Nanobody substitutions at an antitoxin surface

The target is an antitoxin, and the nanobody covers a patch of it where helices meet loops. The helices offer glutamates, an isoleucine and a tyrosine, while the loops supply nonpolar side chains alongside a histidine, a lysine and an arginine.

Target sequence: MEKLTERIVIDPKVMHGKPVIMGTRVPVEIVLGSLAGGMEVKEVCNEYGLKREDVLAAIDYATKIISNEDVILLNA

Starting nanobody (VHH): QVQLVESGGGLVQAGGSLRLSCAVSGRTSSLSVVGWFRQAPGKEREFVAGINLRDGSTYVADSAKGRFTISRDNAKNSVYLQMDSLKPEDTALYYCAAIHKHLNGDPDEADLYFYWGQGTQVTVSS

All structures and binding effects here come from computation rather than measurement. Residues are numbered sequentially along each chain, not by an antibody scheme. Every substitution is in the binder, and each step is made from and compared with the reference, the best design so far.

1. Q: What does Y115V, in CDR3, do to the starting design?

A: It ranks worse, so the start remains the reference. Binder Y115 only grazes target Y48, yet with valine the complex cannot be modelled reliably. So slight a contact does not explain the loss, though the ring may help support the binder's own loop.

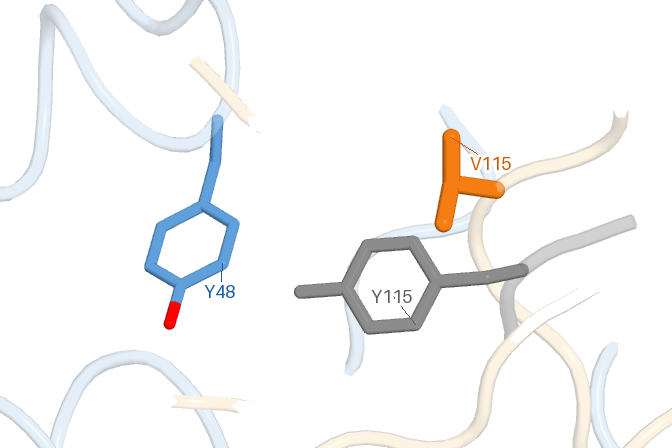
Y115V is shown near target Y48, with the old side chain gray, the new one orange and the target's residues blue. These views use one predicted model apiece and draw its polar contacts as dashes; the text follows the consensus of the predictions, so the two can differ.

2. Q: How do S30L in CDR1 and D111S in CDR3 fare together?

A: The pair is expected to enhance affinity, and both enter the reference. Binder S30 merely brushes target Y48, whereas the longer leucine rests against target E47. Serine 111 keeps the aspartate's packing against target H16 and adds a hydrogen bond to it. Target E47 also changes partners, losing its packing and salt bridge with binder R27 and gaining hydrogen bonds with binder Y115 and the backbone of binder V2. Either substitution, or both, could account for the gain.

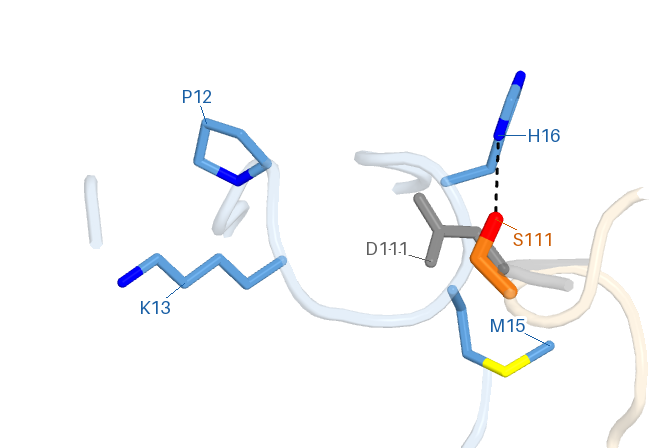
D111S is shown with target P12, K13, M15 and H16.

3. Q: What follows from L103Y in CDR3?

A: Predicted affinity is far lower, and leucine stays. Binder L103 nestles against target K18, P27, E29 and I30, where loop meets helix, but the tyrosine variant has no dependable bound arrangement. One possibility is that this site cannot accommodate a hydroxyl at the far end of a long, rigid side chain.

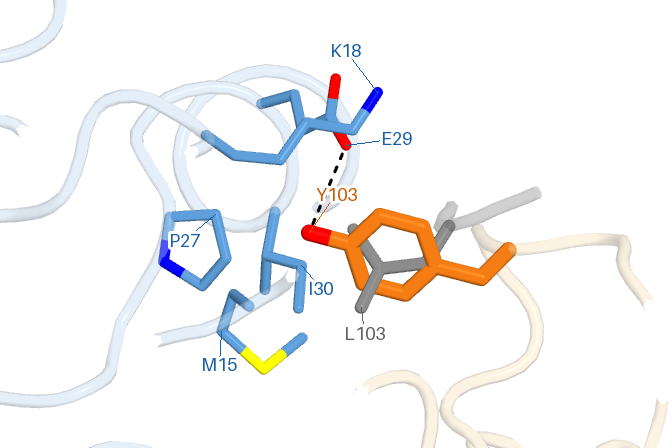
L103Y is shown among target M15, K18, P27, E29 and I30.

4. Q: Where does the combination of L30A in CDR1 and Y115L in CDR3 rank?

A: It ranks far worse and is dropped. In the reference, binder L30 lies against target E47 and binder Y115 hydrogen-bonds to it. Alanine has little reach and a leucine side chain cannot hydrogen-bond, so both holds on that glutamate may weaken. The variant's placement is uncertain, and the two effects cannot be separated.

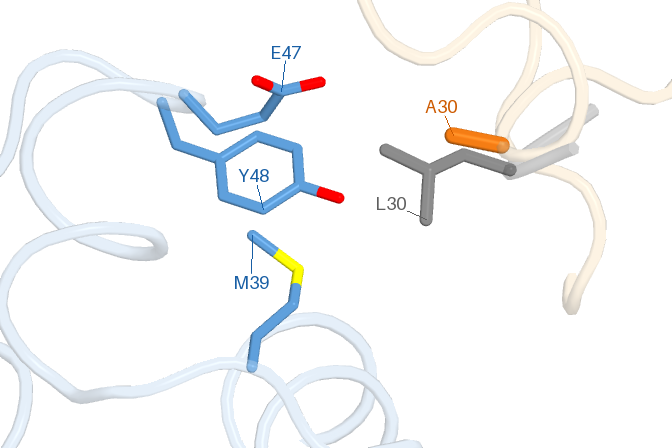
L30A appears beside target M39, E47 and Y48.

5. Q: What is the effect of E109A with S111T, both in CDR3?

A: The predicted effect is about neutral, and the reference is unchanged. Binder E109 leans on target H16, which alanine hardly reaches. Threonine 111 retains a hydroxyl and, like serine, both packs against and hydrogen-bonds to that histidine. The glutamate's contact seems dispensable, unless the two substitutions offset each other.

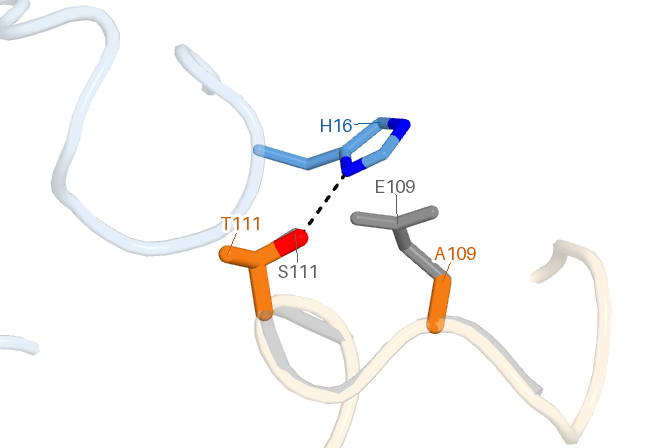
S111T and E109A are drawn with target H16.

6. Q: How does the design respond to F114D in CDR3?

A: The variant is far inferior by the score and is set aside. Binder F114 lies in a largely nonpolar cluster of target M15, V26, P27, I30 and Y48, while its backbone hydrogen-bonds to target R25. No convincing complex emerges with aspartate. A short, charged side chain would probably leave the site underfilled and be costly to strip of water.

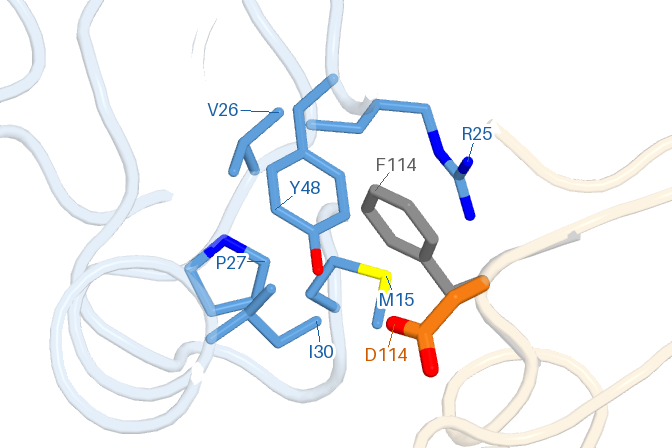
F114D is overlaid on the reference's pose with target M15, R25, V26, P27, I30 and Y48.

7. Q: What does F114R do at the same position?

A: It is expected to reduce affinity sharply, so phenylalanine is kept. Without the ring against target M15, V26 and their neighbours, the binder cannot be placed with confidence. Arginine is long and has a flat tip, but that tip is charged. Since both signs of charge fare badly, the site appears to favor a nonpolar occupant.

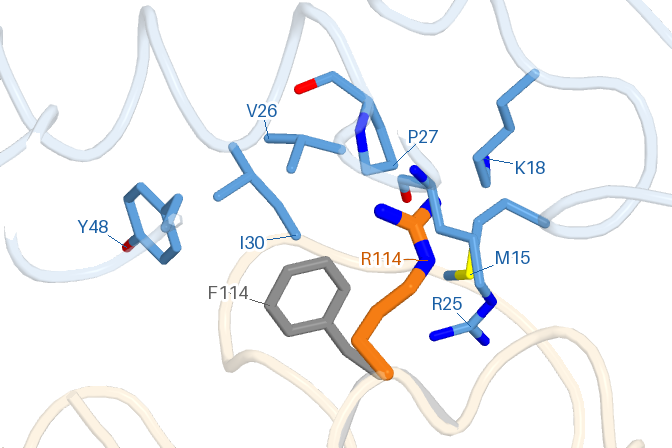
F114R is overlaid on the reference's pose with target M15, K18, R25, V26, P27, I30 and Y48.

8. Q: How does H100Y, in CDR3, compare with the reference?

A: It ranks far worse, and histidine remains. Binder H100 sits against target I30 and Y48 and hydrogen-bonds to the latter, while the variant gives no trustworthy bound model. Tyrosine is also aromatic and polar, but its polar group lies farther from the backbone, so it may not reproduce the histidine's fit.

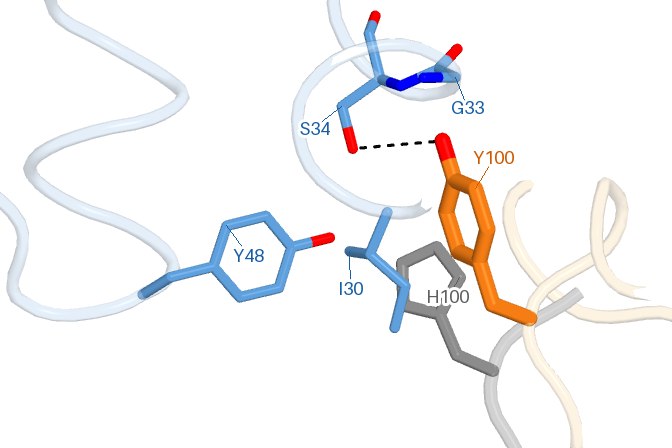
H100Y is shown with target I30, G33, S34 and Y48.

9. Q: What happens when F114H exchanges one CDR3 ring for another?

A: The predicted effect is strongly negative, and the reference stands. The phenylalanine's packing against target M15, V26, P27, I30 and Y48 gives way to an unresolved binding mode. Histidine is smaller and more polar, which suggests that aromatic character alone does not satisfy this site.

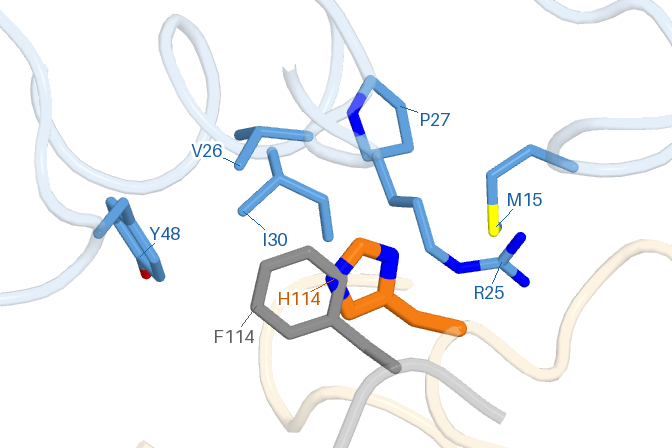
F114H appears among target M15, R25, V26, P27, I30 and Y48.

10. Q: What comes of pairing L103G with F114E in CDR3?

A: Predicted affinity is much lower, and neither is retained. Binder L103 and F114 cover adjoining areas, sharing target P27 and I30, and the variant has no reliable position on the target. Glycine removes one side chain and glutamate makes the other charged, plausibly dismantling the nonpolar centre of the interface. The share due to each is unknown.

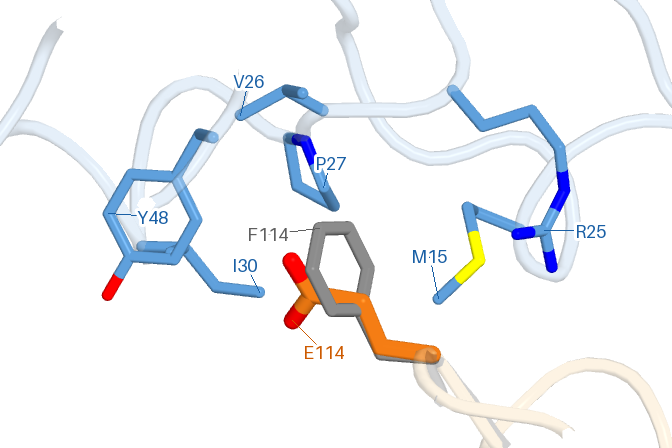
F114E is overlaid on the reference's pose with target M15, R25, V26, P27, I30 and Y48.

11. Q: How does L30N in CDR1 fare?

A: It is inferior by the score, so leucine carries on. Asparagine replaces the leucine's packing against target E47 with hydrogen bonds to target E47 and Y48. Binder R27 regains its packing and salt bridge with that glutamate, while binder V2 and Y115 lose their hydrogen bonds to it. This reverses the exchange in step 2, suggesting that leucine supports the more favorable arrangement. New hydrogen bonds need not help when others are given up.

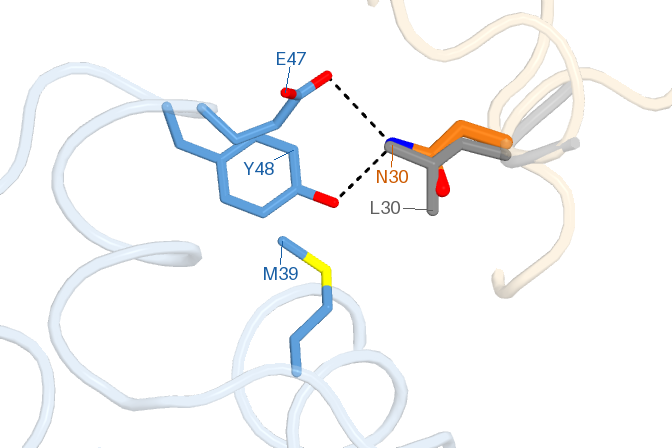
L30N is drawn beside target M39, E47 and Y48.

12. Q: What does L112F in CDR3 do to the ranking?

A: The variant ranks better and becomes the reference. Leucine and phenylalanine both lie against target H16, so no new partner is recruited, and binder L103 even loses touch with target P27. A flat ring may meet the histidine ring more fully than a branched side chain does, although the contacts alone do not establish this.

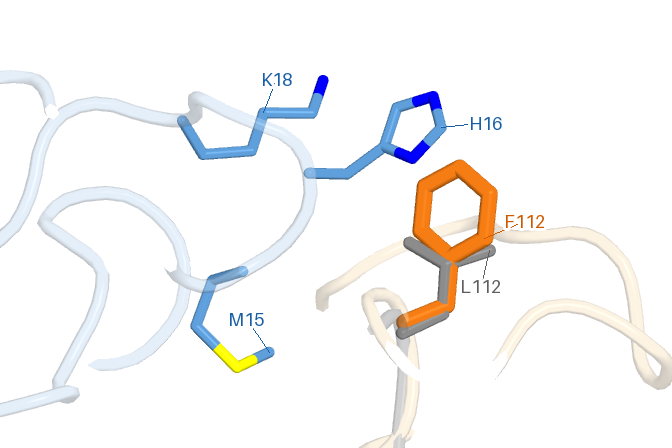
L112F is shown with target M15, H16 and K18.

13. Q: What is the result of L103W in CDR3?

A: The predicted effect is negative, and tryptophan is not adopted. Binder L103 now contacts target K18, E29 and I30. Tryptophan keeps these and extends to target M15 and P27, so lost contacts are not the explanation. Its bulky double ring may fit only with some strain.

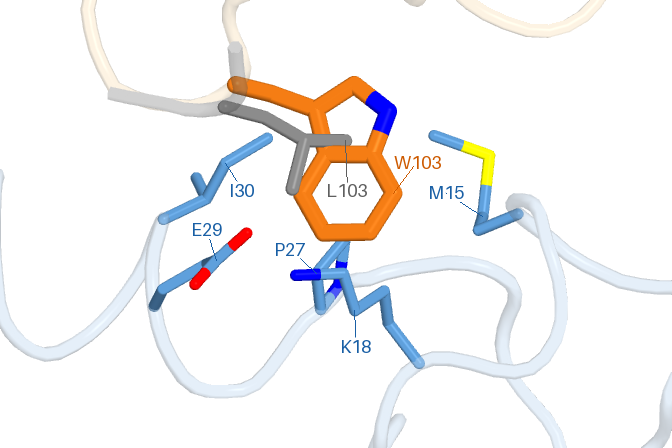
L103W appears among target M15, K18, P27, E29 and I30.

14. Q: How does L103H compare at that position?

A: Predicted affinity is about the same, and the reference keeps leucine. Histidine preserves the packing against target K18, E29 and I30, reaches target M15, and hydrogen-bonds to both E29 and the M15 backbone. Those bonds may do little more than repay the cost of taking a polar ring out of water.

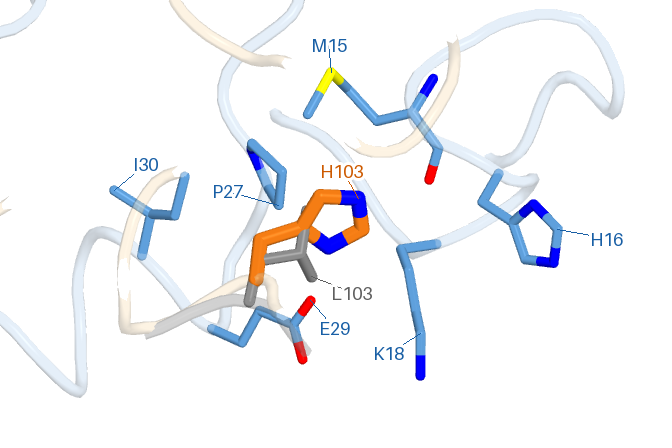
L103H is drawn with target M15, H16, K18, P27, E29 and I30.

15. Q: What follows when F114I puts an aliphatic side chain in place of this CDR3 ring?

A: The substitution is expected to reduce affinity greatly and is discarded. Phenylalanine spans target M15, V26, P27, I30 and Y48, whereas isoleucine yields no credible docked structure. Being nonpolar is apparently not enough, and the site seems to need the breadth and flatness of the phenyl ring as well.

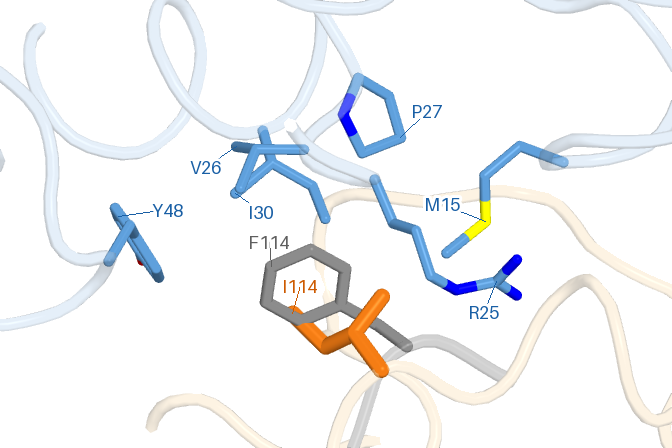
F114I is shown among target M15, R25, V26, P27, I30 and Y48.

16. Q: How do R27E in CDR1 and Y115M in CDR3 perform together?

A: They rank far worse, and both are left behind. Binder R27 rests on target M39 and forms a salt bridge with target E43, while binder Y115 hydrogen-bonds to target E47. The variant's contacts cannot be assigned reliably. Glutamate may be repelled by this acidic helix, and methionine lacks the tyrosine's hydroxyl, but this step isolates neither cause.

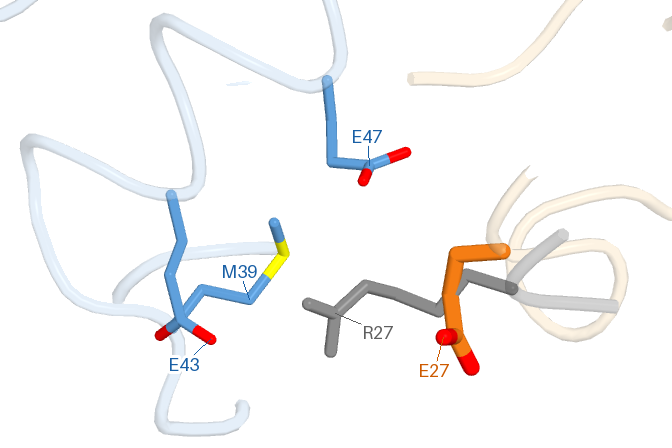
R27E appears beside target M39, E43 and E47.

17. Q: What does R27Y in CDR1 do on its own?

A: Predicted affinity is far lower, so arginine stays. Tyrosine still lies against target M39, but a hydrogen bond replaces the salt bridge to target E43. Elsewhere, binder L103 recovers its contact with target P27. A large loss with the packing preserved suggests that the positive charge matters beside these target glutamates.

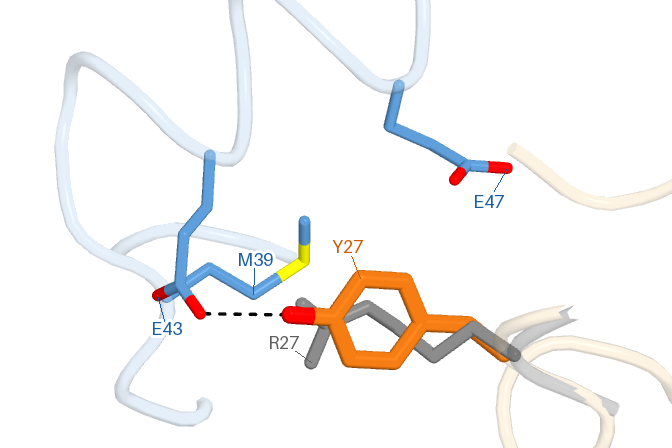
R27Y is drawn with target M39, E43 and E47.

18. Q: How does the design respond to H102P in CDR3?

A: By the score it is greatly inferior, and the reference holds. Binder H102 lies against target I30 and G33 and hydrogen-bonds to the backbone of that glycine. With proline, the bound arrangement is uncertain. Proline cannot donate this bond and also restricts the binder's backbone, so it may both remove a contact and distort the loop.

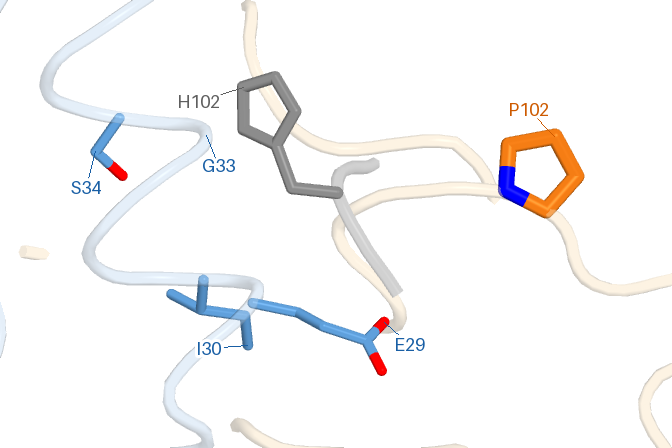
H102P is overlaid on the reference's pose with target E29, I30, G33 and S34.

19. Q: What is the effect of L103F in CDR3?

A: It is far superior by the score and becomes the reference. Phenylalanine keeps the leucine's contacts with target K18, E29 and I30 and adds target M15 and P27, while binder H102 no longer touches target I30. Tryptophan reaches the same residues yet ranks worse, so the difference probably lies in the quality of fit. A phenyl ring may fill the site without tryptophan's bulk, histidine's polarity or tyrosine's hydroxyl, although tyrosine is tested only before L112F joins the reference.

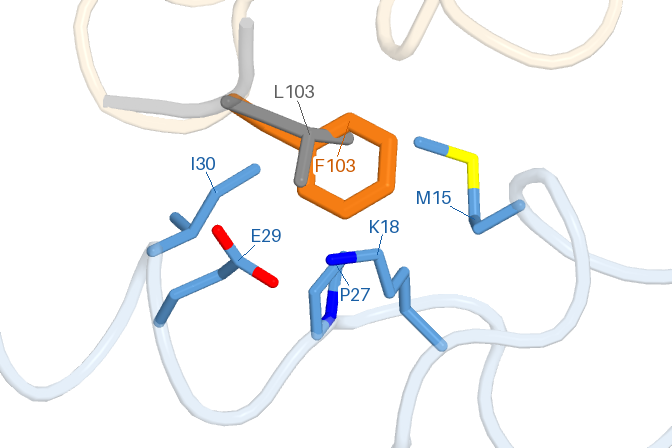
L103F is shown among target M15, K18, P27, E29 and I30.

The best design overall carries S30L, L103F, D111S and L112F. It ranks far better than the start, and its interface is predicted with confidence.

Final sequence: QVQLVESGGGLVQAGGSLRLSCAVSGRTSLLSVVGWFRQAPGKEREFVAGINLRDGSTYVADSAKGRFTISRDNAKNSVYLQMDSLKPEDTALYYCAAIHKHFNGDPDEASFYFYWGQGTQVTVSS

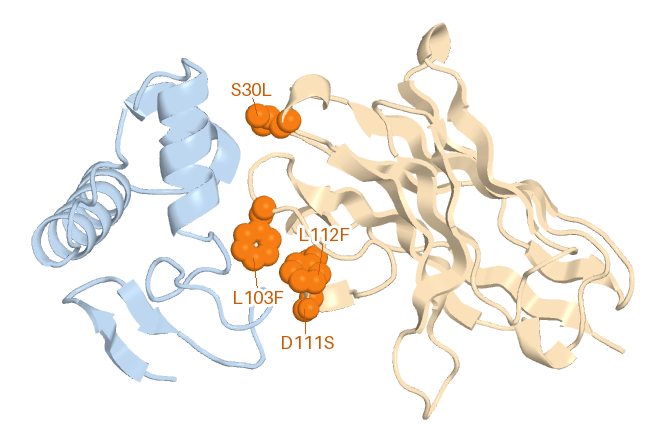
The whole final complex is shown with the target pale blue, the binder pale orange and the side chains that differ from the start as orange spheres.

Against this target, the predictions favor phenylalanines at binder positions 103 and 114, side by side over target M15, P27 and I30. Position 114 is the stricter, since aspartate, arginine, histidine and isoleucine all rank far worse. Position 103 accepts leucine or histidine, but does best with phenylalanine.

Around this centre, they favor keeping binder H100 and H102, compact rings that hydrogen-bond to target Y48 and the backbone of target G33, respectively. Target H16 appears best served by an aromatic ring at binder 112, and a small hydroxyl-bearing residue fits at 111, though its benefit is never isolated. Along the acidic helix, the preferred binder residues are arginine at 27 for target E43, with leucine at 30 and tyrosine at 115 for target E47.

In the binder, the predictions argue against replacing F114, placing tyrosine at 100 or 103, tryptophan at 103 or proline at 102, removing the positive charge at 27, and giving up L30 or Y115. They favor side chains matched to each site in shape and polarity over those that simply make more contacts.